Interviewer: The target is a MoaD/ThiS family protein from Bacteria, and the binder is a nanobody, with both chains numbered sequentially.
Target sequence: MKVSVHAFANLRDYAPAGGGKFELALADGATVADLLTALRIPAAVEAVMLVNGRRADTATRLSSDDEVTLFPPMEGG
Starting binder sequence: EVQLVESGGGLVQAGESLRLSCAASGSSFEDYMMGWYRQPPGKQREGVAAIYLRDYPAYAESVKGRFAISKANAKNTVYLQMNSLRPEDTAVYYCKVEDDYGDYWGQGTQVTVSS
Everything said here about structure or binding comes from computation, and nothing has been measured in a laboratory. The first candidate carries Y56->F, in CDR2. How does it fare?

Designer: Predicted affinity is lower, so the starting design remains the running best. The binder's Y56 packs on the target's L50 and F71, and F56 keeps both contacts. Only the hydroxyl is gone, which suggests that this polar group helps, although the listed contacts don't show how.

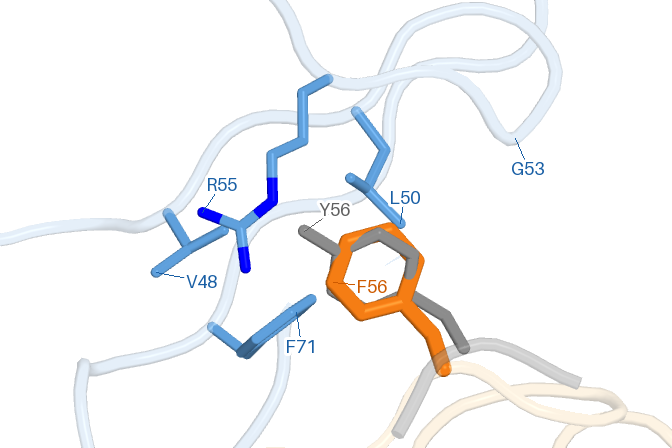
Close-up of Y56->F, with the old side chain in gray, the new one in orange and target residues, including L50 and F71, in blue. In every panel, a dashed line is a polar contact in that particular model; some don't hold up in repeat predictions, and the text doesn't count them.

Interviewer: Next is D103->Q, in CDR3. What does that do?

Designer: Predicted affinity is about the same, and the substitution isn't carried forward. D103 forms a salt bridge with the target's R12. Neutral Q103 can't, and only grazes A9. The binder's Y101 also loses its packing on G18 and G19, but the backbones of D99 and D100 gain hydrogen bonds to R12, which may offset the losses.

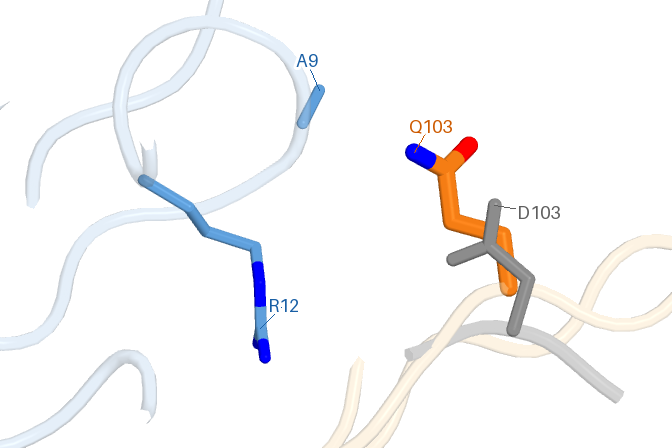
Close-up of D103->Q beside the target's A9 and R12.

Interviewer: And D31->T, in CDR1?

Designer: The predicted effect is negative, so the running best stands. In that design the backbone of D31 hydrogen-bonds to the target's H6. With T31 the model finds no dependable placement for the binder, so its contacts can't be read. Since the known bond comes from the backbone, the side chain's role remains unclear.

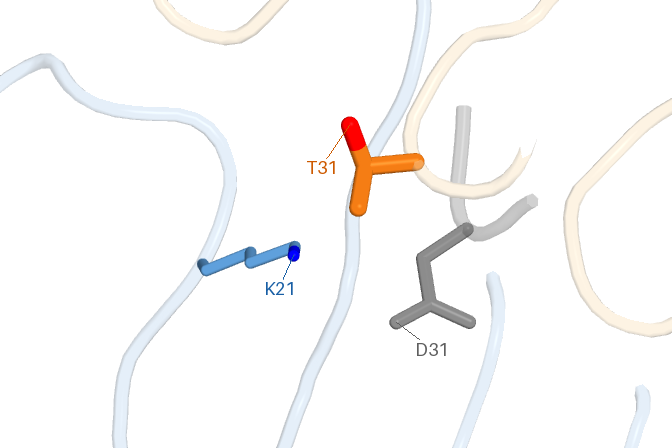
Close-up of D31->T, with the target's K21 drawn.

Interviewer: The next candidate has E98->S, in CDR3.

Designer: Predicted affinity falls, and E98 stays. This glutamate does several jobs: it packs on the target's F8 and R12, forms a salt bridge with R12, and hydrogen-bonds through its side chain to the backbone of A9. Serine is small and uncharged, so it can't replace that salt bridge, a likely reason for the drop. The variant's own pose is too uncertain to interpret.

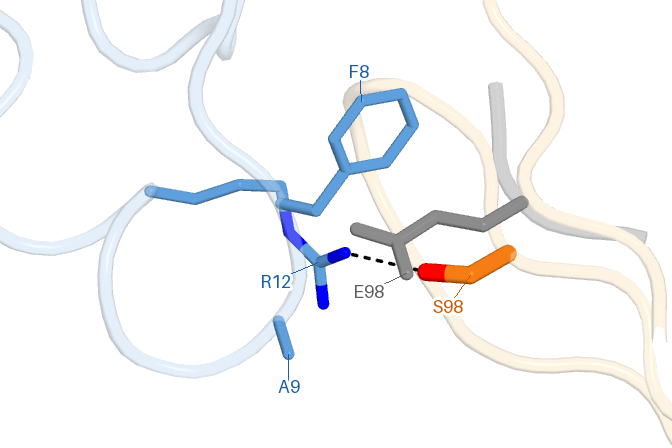
Close-up of E98->S near the target's F8, A9 and R12.

Interviewer: What about Y52->D, in CDR2?

Designer: Predicted affinity is far lower, and the substitution is dropped. Y52 lies against two of the target's aromatic residues, F8 and F71. Aspartate would put a negative charge where a ring had been, a poor match for such a greasy surface. That is an inference, as the model gives no reliable pose for D52.

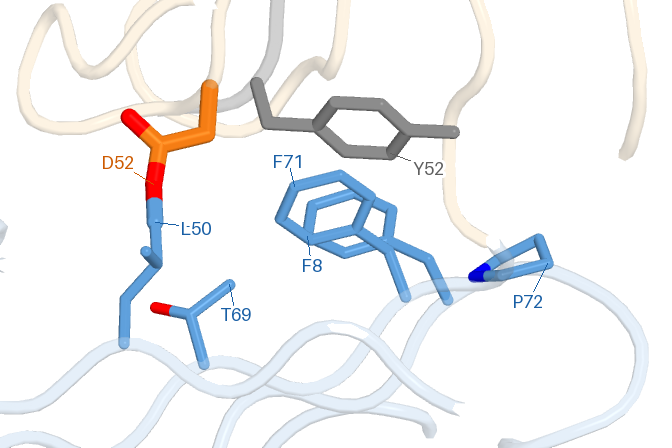
Close-up of Y52->D, with target residues including F8 and F71.

Interviewer: The same position again, now with Y52->V.

Designer: This time there is essentially no predicted change, and Y52 remains in the running best. V52 still packs on the target's F8 and F71. Elsewhere, the binder's A50 gains packing on M74, and L53 on H6. Valine is smaller than tyrosine but also nonpolar, which probably explains why it is tolerated.

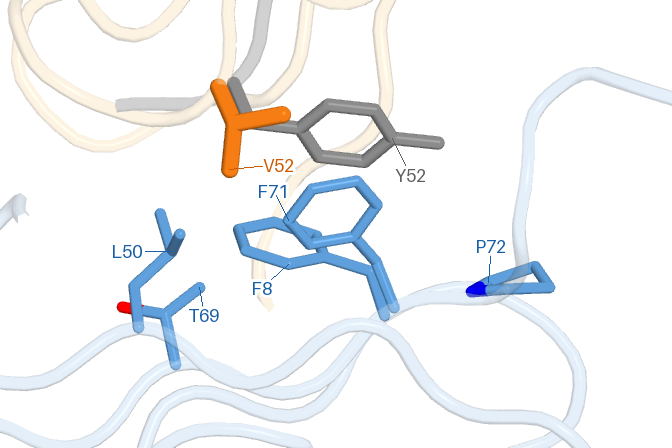
Close-up of Y52->V, with target residues including F8 and F71.

Interviewer: Back to position 56, with Y56->I.

Designer: The predicted effect is strongly negative, so Y56 stays. The tyrosine's packing on the target's L50 and F71 can't be traced in the variant, which has no trustworthy pose. Isoleucine is hydrophobic but has neither ring nor hydroxyl, so greasiness alone doesn't seem to be enough here.

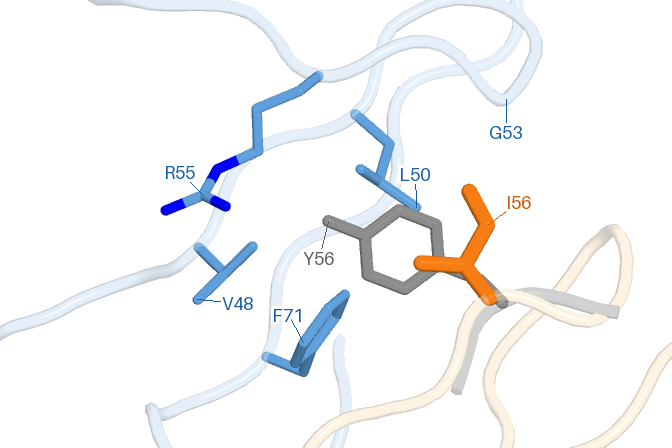
Close-up of Y56->I, with target residues including L50 and F71.

Interviewer: How does L53->R, in CDR2, do?

Designer: Predicted affinity is lower, and the running best keeps its leucine. L53 packs on the target's F8 and T69. Arginine brings length and a positive charge to a spot occupied by a nonpolar side chain, which may suit F8 poorly. No firm placement emerges for R53, so its actual surroundings are unknown.

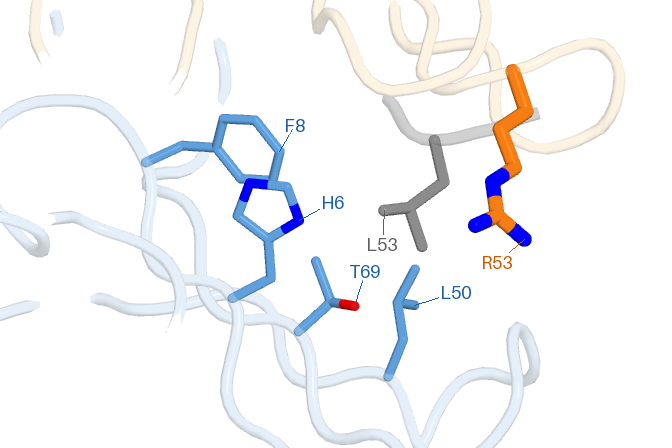
Close-up of L53->R, the variant laid onto the earlier design's pose, near the target's H6, F8, L50 and T69.

Interviewer: Now Y52->F.

Designer: Predicted affinity barely moves, and the candidate doesn't replace the running best. F52 keeps the packing on the target's F8 and F71, so the tyrosine's hydroxyl appears dispensable here. Around it, the binder's D31 and L53 gain packing on H6, and R54 on N52, while L53 loses T69 and D100 loses its hydrogen bond to H6.

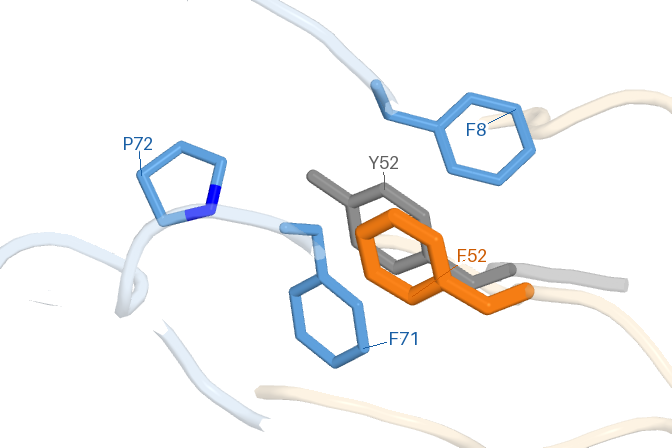
Close-up of Y52->F beside the target's F8, F71 and P72.

Interviewer: And Y56->N?

Designer: Predicted affinity falls steeply, leaving Y56 in place. Asparagine is polar but has no aromatic ring to lay against the target's L50 and F71, a plausible reason for the loss. Its pose is too unsure to show what N56 does instead.

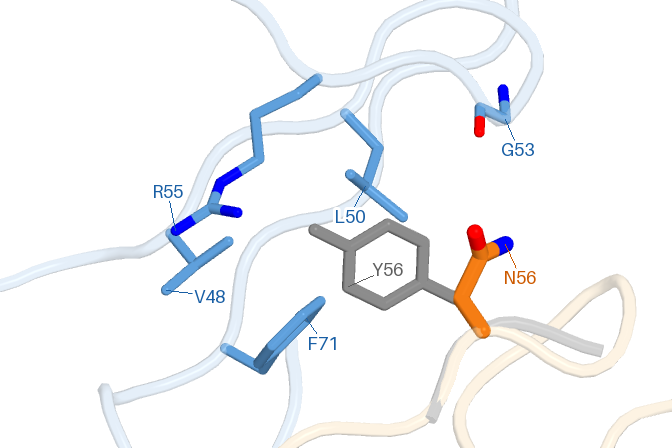
Close-up of Y56->N, with target residues including L50 and F71.

Interviewer: Position 31 returns with D31->P.

Designer: The predicted effect is negative, so D31 is retained. Its backbone hydrogen bond to the target's H6 is the contact at stake. Proline has no backbone N-H to offer, which might matter, but the variant's placement is unreliable and the cause stays open.

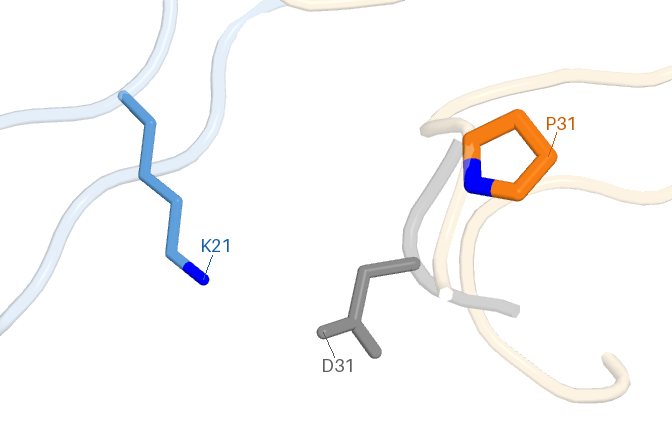
Close-up of D31->P, the variant laid onto the earlier design's pose, with the target's K21 drawn.

Interviewer: Next comes R54->H, in CDR2.

Designer: Predicted affinity rises, and this candidate becomes the running best. R54 had no steady contact with the target. H54 packs on N52, G53 and E67, and also hydrogen-bonds to E67; these new contacts probably account for the gain. They outweigh some losses: the binder's L53 gives up T69 and D100 its hydrogen bond to H6, though D31 and L53 now pack on H6.

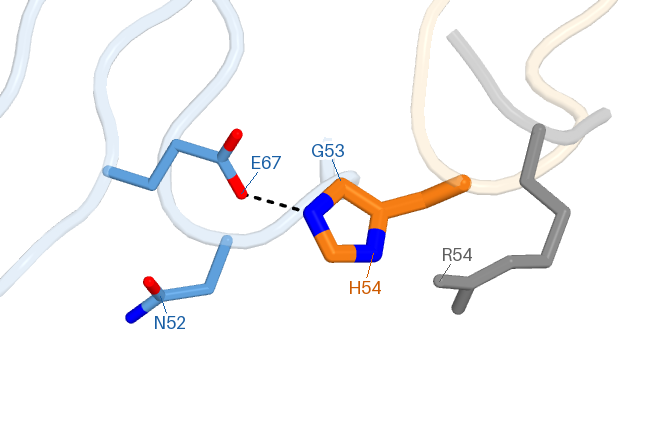
Close-up of R54->H beside the target's N52, G53 and E67.

Interviewer: With H54 in place, what does L53->P do?

Designer: Predicted affinity is higher again, and P53 joins H54 in the running best. L53 was packing on the target's H6 and F8; P53 keeps only F8. However, the backbone of D31 regains its hydrogen bond to H6, and D100 recovers its own bond to H6. Those returning polar contacts may be what tips the balance.

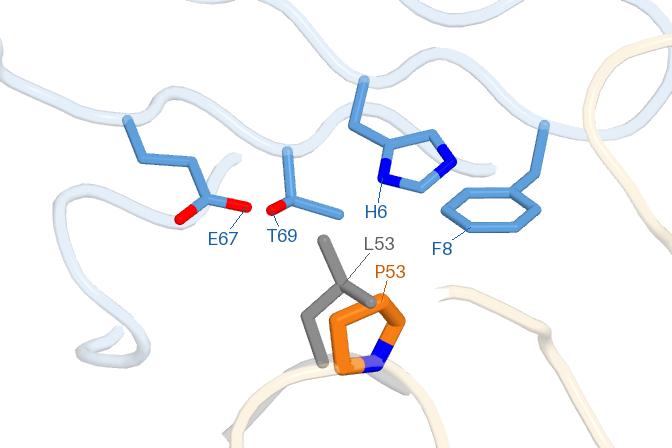
Close-up of L53->P near the target's H6, F8, E67 and T69.

Interviewer: Then A58->P, also in CDR2.

Designer: The predicted effect is strongly negative, and A58 stays. On paper the contacts look favorable: A58 only grazes the target's M74, while P58 packs on it, and the binder's Y56 gains a hydrogen bond to R55. The one listed loss is D31's backbone bond to H6. That hardly explains so large a fall.

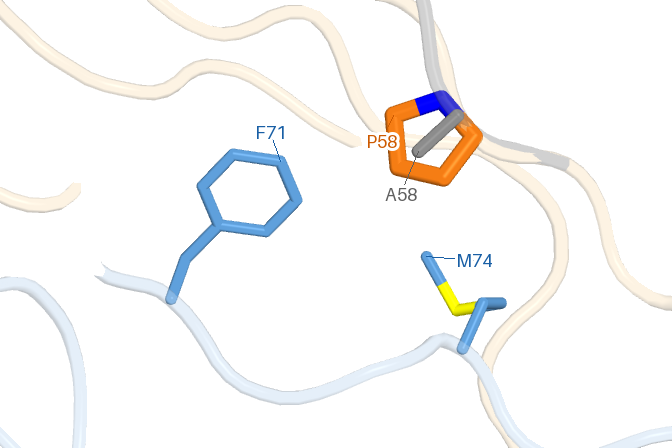
Close-up of A58->P beside the target's F71 and M74.

Interviewer: What about G102->D, in CDR3?

Designer: Predicted affinity is practically unchanged, so G102 is kept. Both G102 and D102 come only marginally close to the target's R12. The backbone of D99 gains a hydrogen bond to R12, but no predicted benefit follows. The added negative charge may simply sit too loosely against R12 to matter.

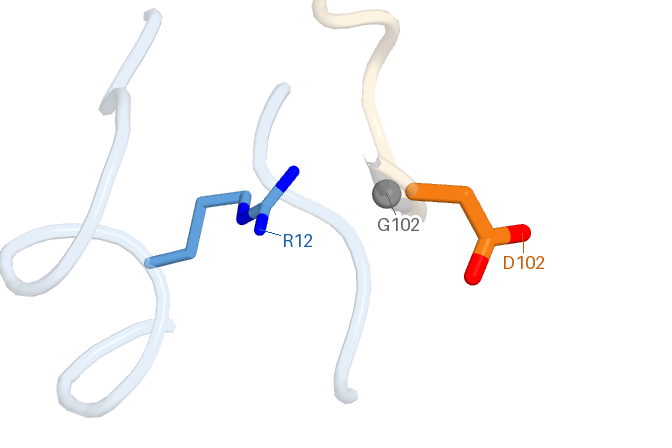
Close-up of G102->D near the target's R12.

Interviewer: Now D31->I.

Designer: Predicted affinity rises, and I31 enters the running best. That is surprising, because D31 had by now gained a salt bridge with the target's K21 and packing on H6, besides its backbone bond to H6, though its charge also sat near that of E67. I31 has no steady target contact. Instead, its neighbor Y32 now packs on H6 and F8, which may compensate.

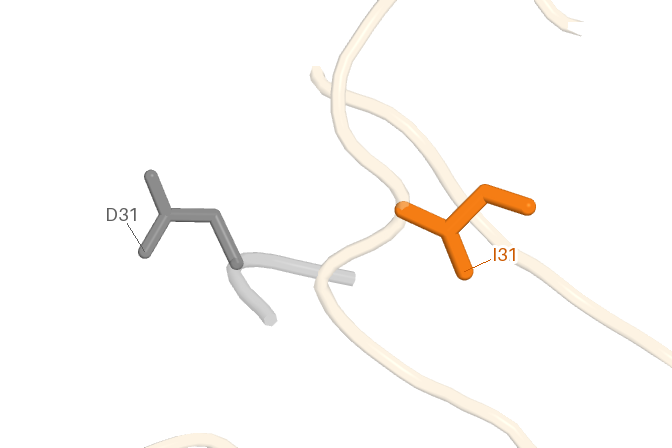
Close-up of D31->I, the old binder laid onto the new pose, with no target residue near enough to be drawn.

Interviewer: The next candidate makes two CDR3 substitutions together, D100->S + G102->E.

Designer: The predicted effect is positive, and the pair is carried forward. D100 had a hydrogen bond to the target's H6, a side-chain bond to the backbone of K21, packing on K21, and a backbone-to-backbone bond with G20. S100 keeps only the last. E102, like G102, barely reaches R12, while the binder's Y32 gains packing on K21. The contacts don't explain the gain, and the two substitutions can't be credited separately.

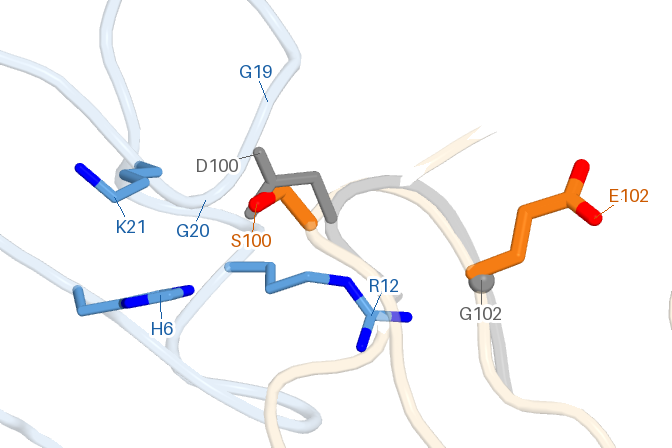
Close-up of D100->S + G102->E, with the target's H6, R12, G19, G20 and K21.

Interviewer: Which design is best overall?

Designer: That last candidate, which combines R54->H, L53->P, D31->I and D100->S + G102->E. Its predicted affinity is far higher than the starting design's.
Final binder sequence: EVQLVESGGGLVQAGESLRLSCAASGSSFEIYMMGWYRQPPGKQREGVAAIYPHDYPAYAESVKGRFAISKANAKNTVYLQMNSLRPEDTAVYYCKVEDSYEDYWGQGTQVTVSS

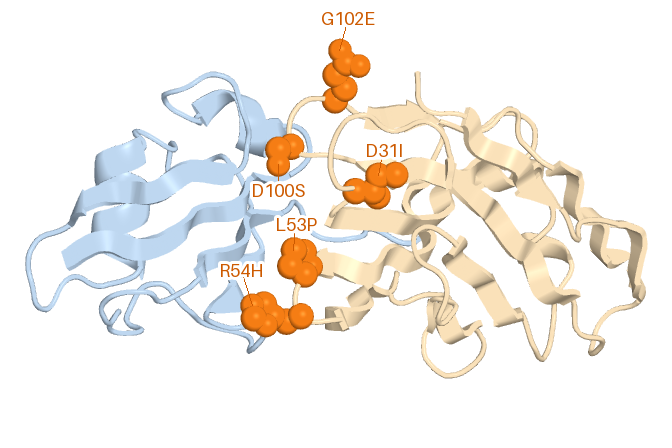
The whole final complex, with the target in pale blue, the binder in pale orange and the side chains that differ from the start as orange spheres.

Interviewer: So what does this target want from a binder?

Designer: The predictions favor a nonpolar or aromatic residue at 52, against the target's F8 and F71: tyrosine, phenylalanine and valine score alike, while aspartate is heavily penalized. Position 56 is stricter. Tyrosine beats phenylalanine, and isoleucine and asparagine do far worse, so both ring and hydroxyl seem worth keeping beside L50 and F71.

Around R12, glutamate at 98 looks valuable for its salt bridge and its bond to A9, and serine is a poor substitute. D103 also pairs with R12, yet glutamine there costs nothing in the predictions.

At 54, histidine is favored for reaching N52, G53 and E67. At 53, proline improves on leucine once H54 is present, whereas arginine is best avoided. Proline at 58 is strongly disfavored.

Position 31 needs caution: isoleucine helps in the later design, while threonine and proline hurt in the starting one, so the background may matter. Serine at 100 and glutamate at 102 are supported only as a pair. Aspartate alone at 102 changes nothing noticeable.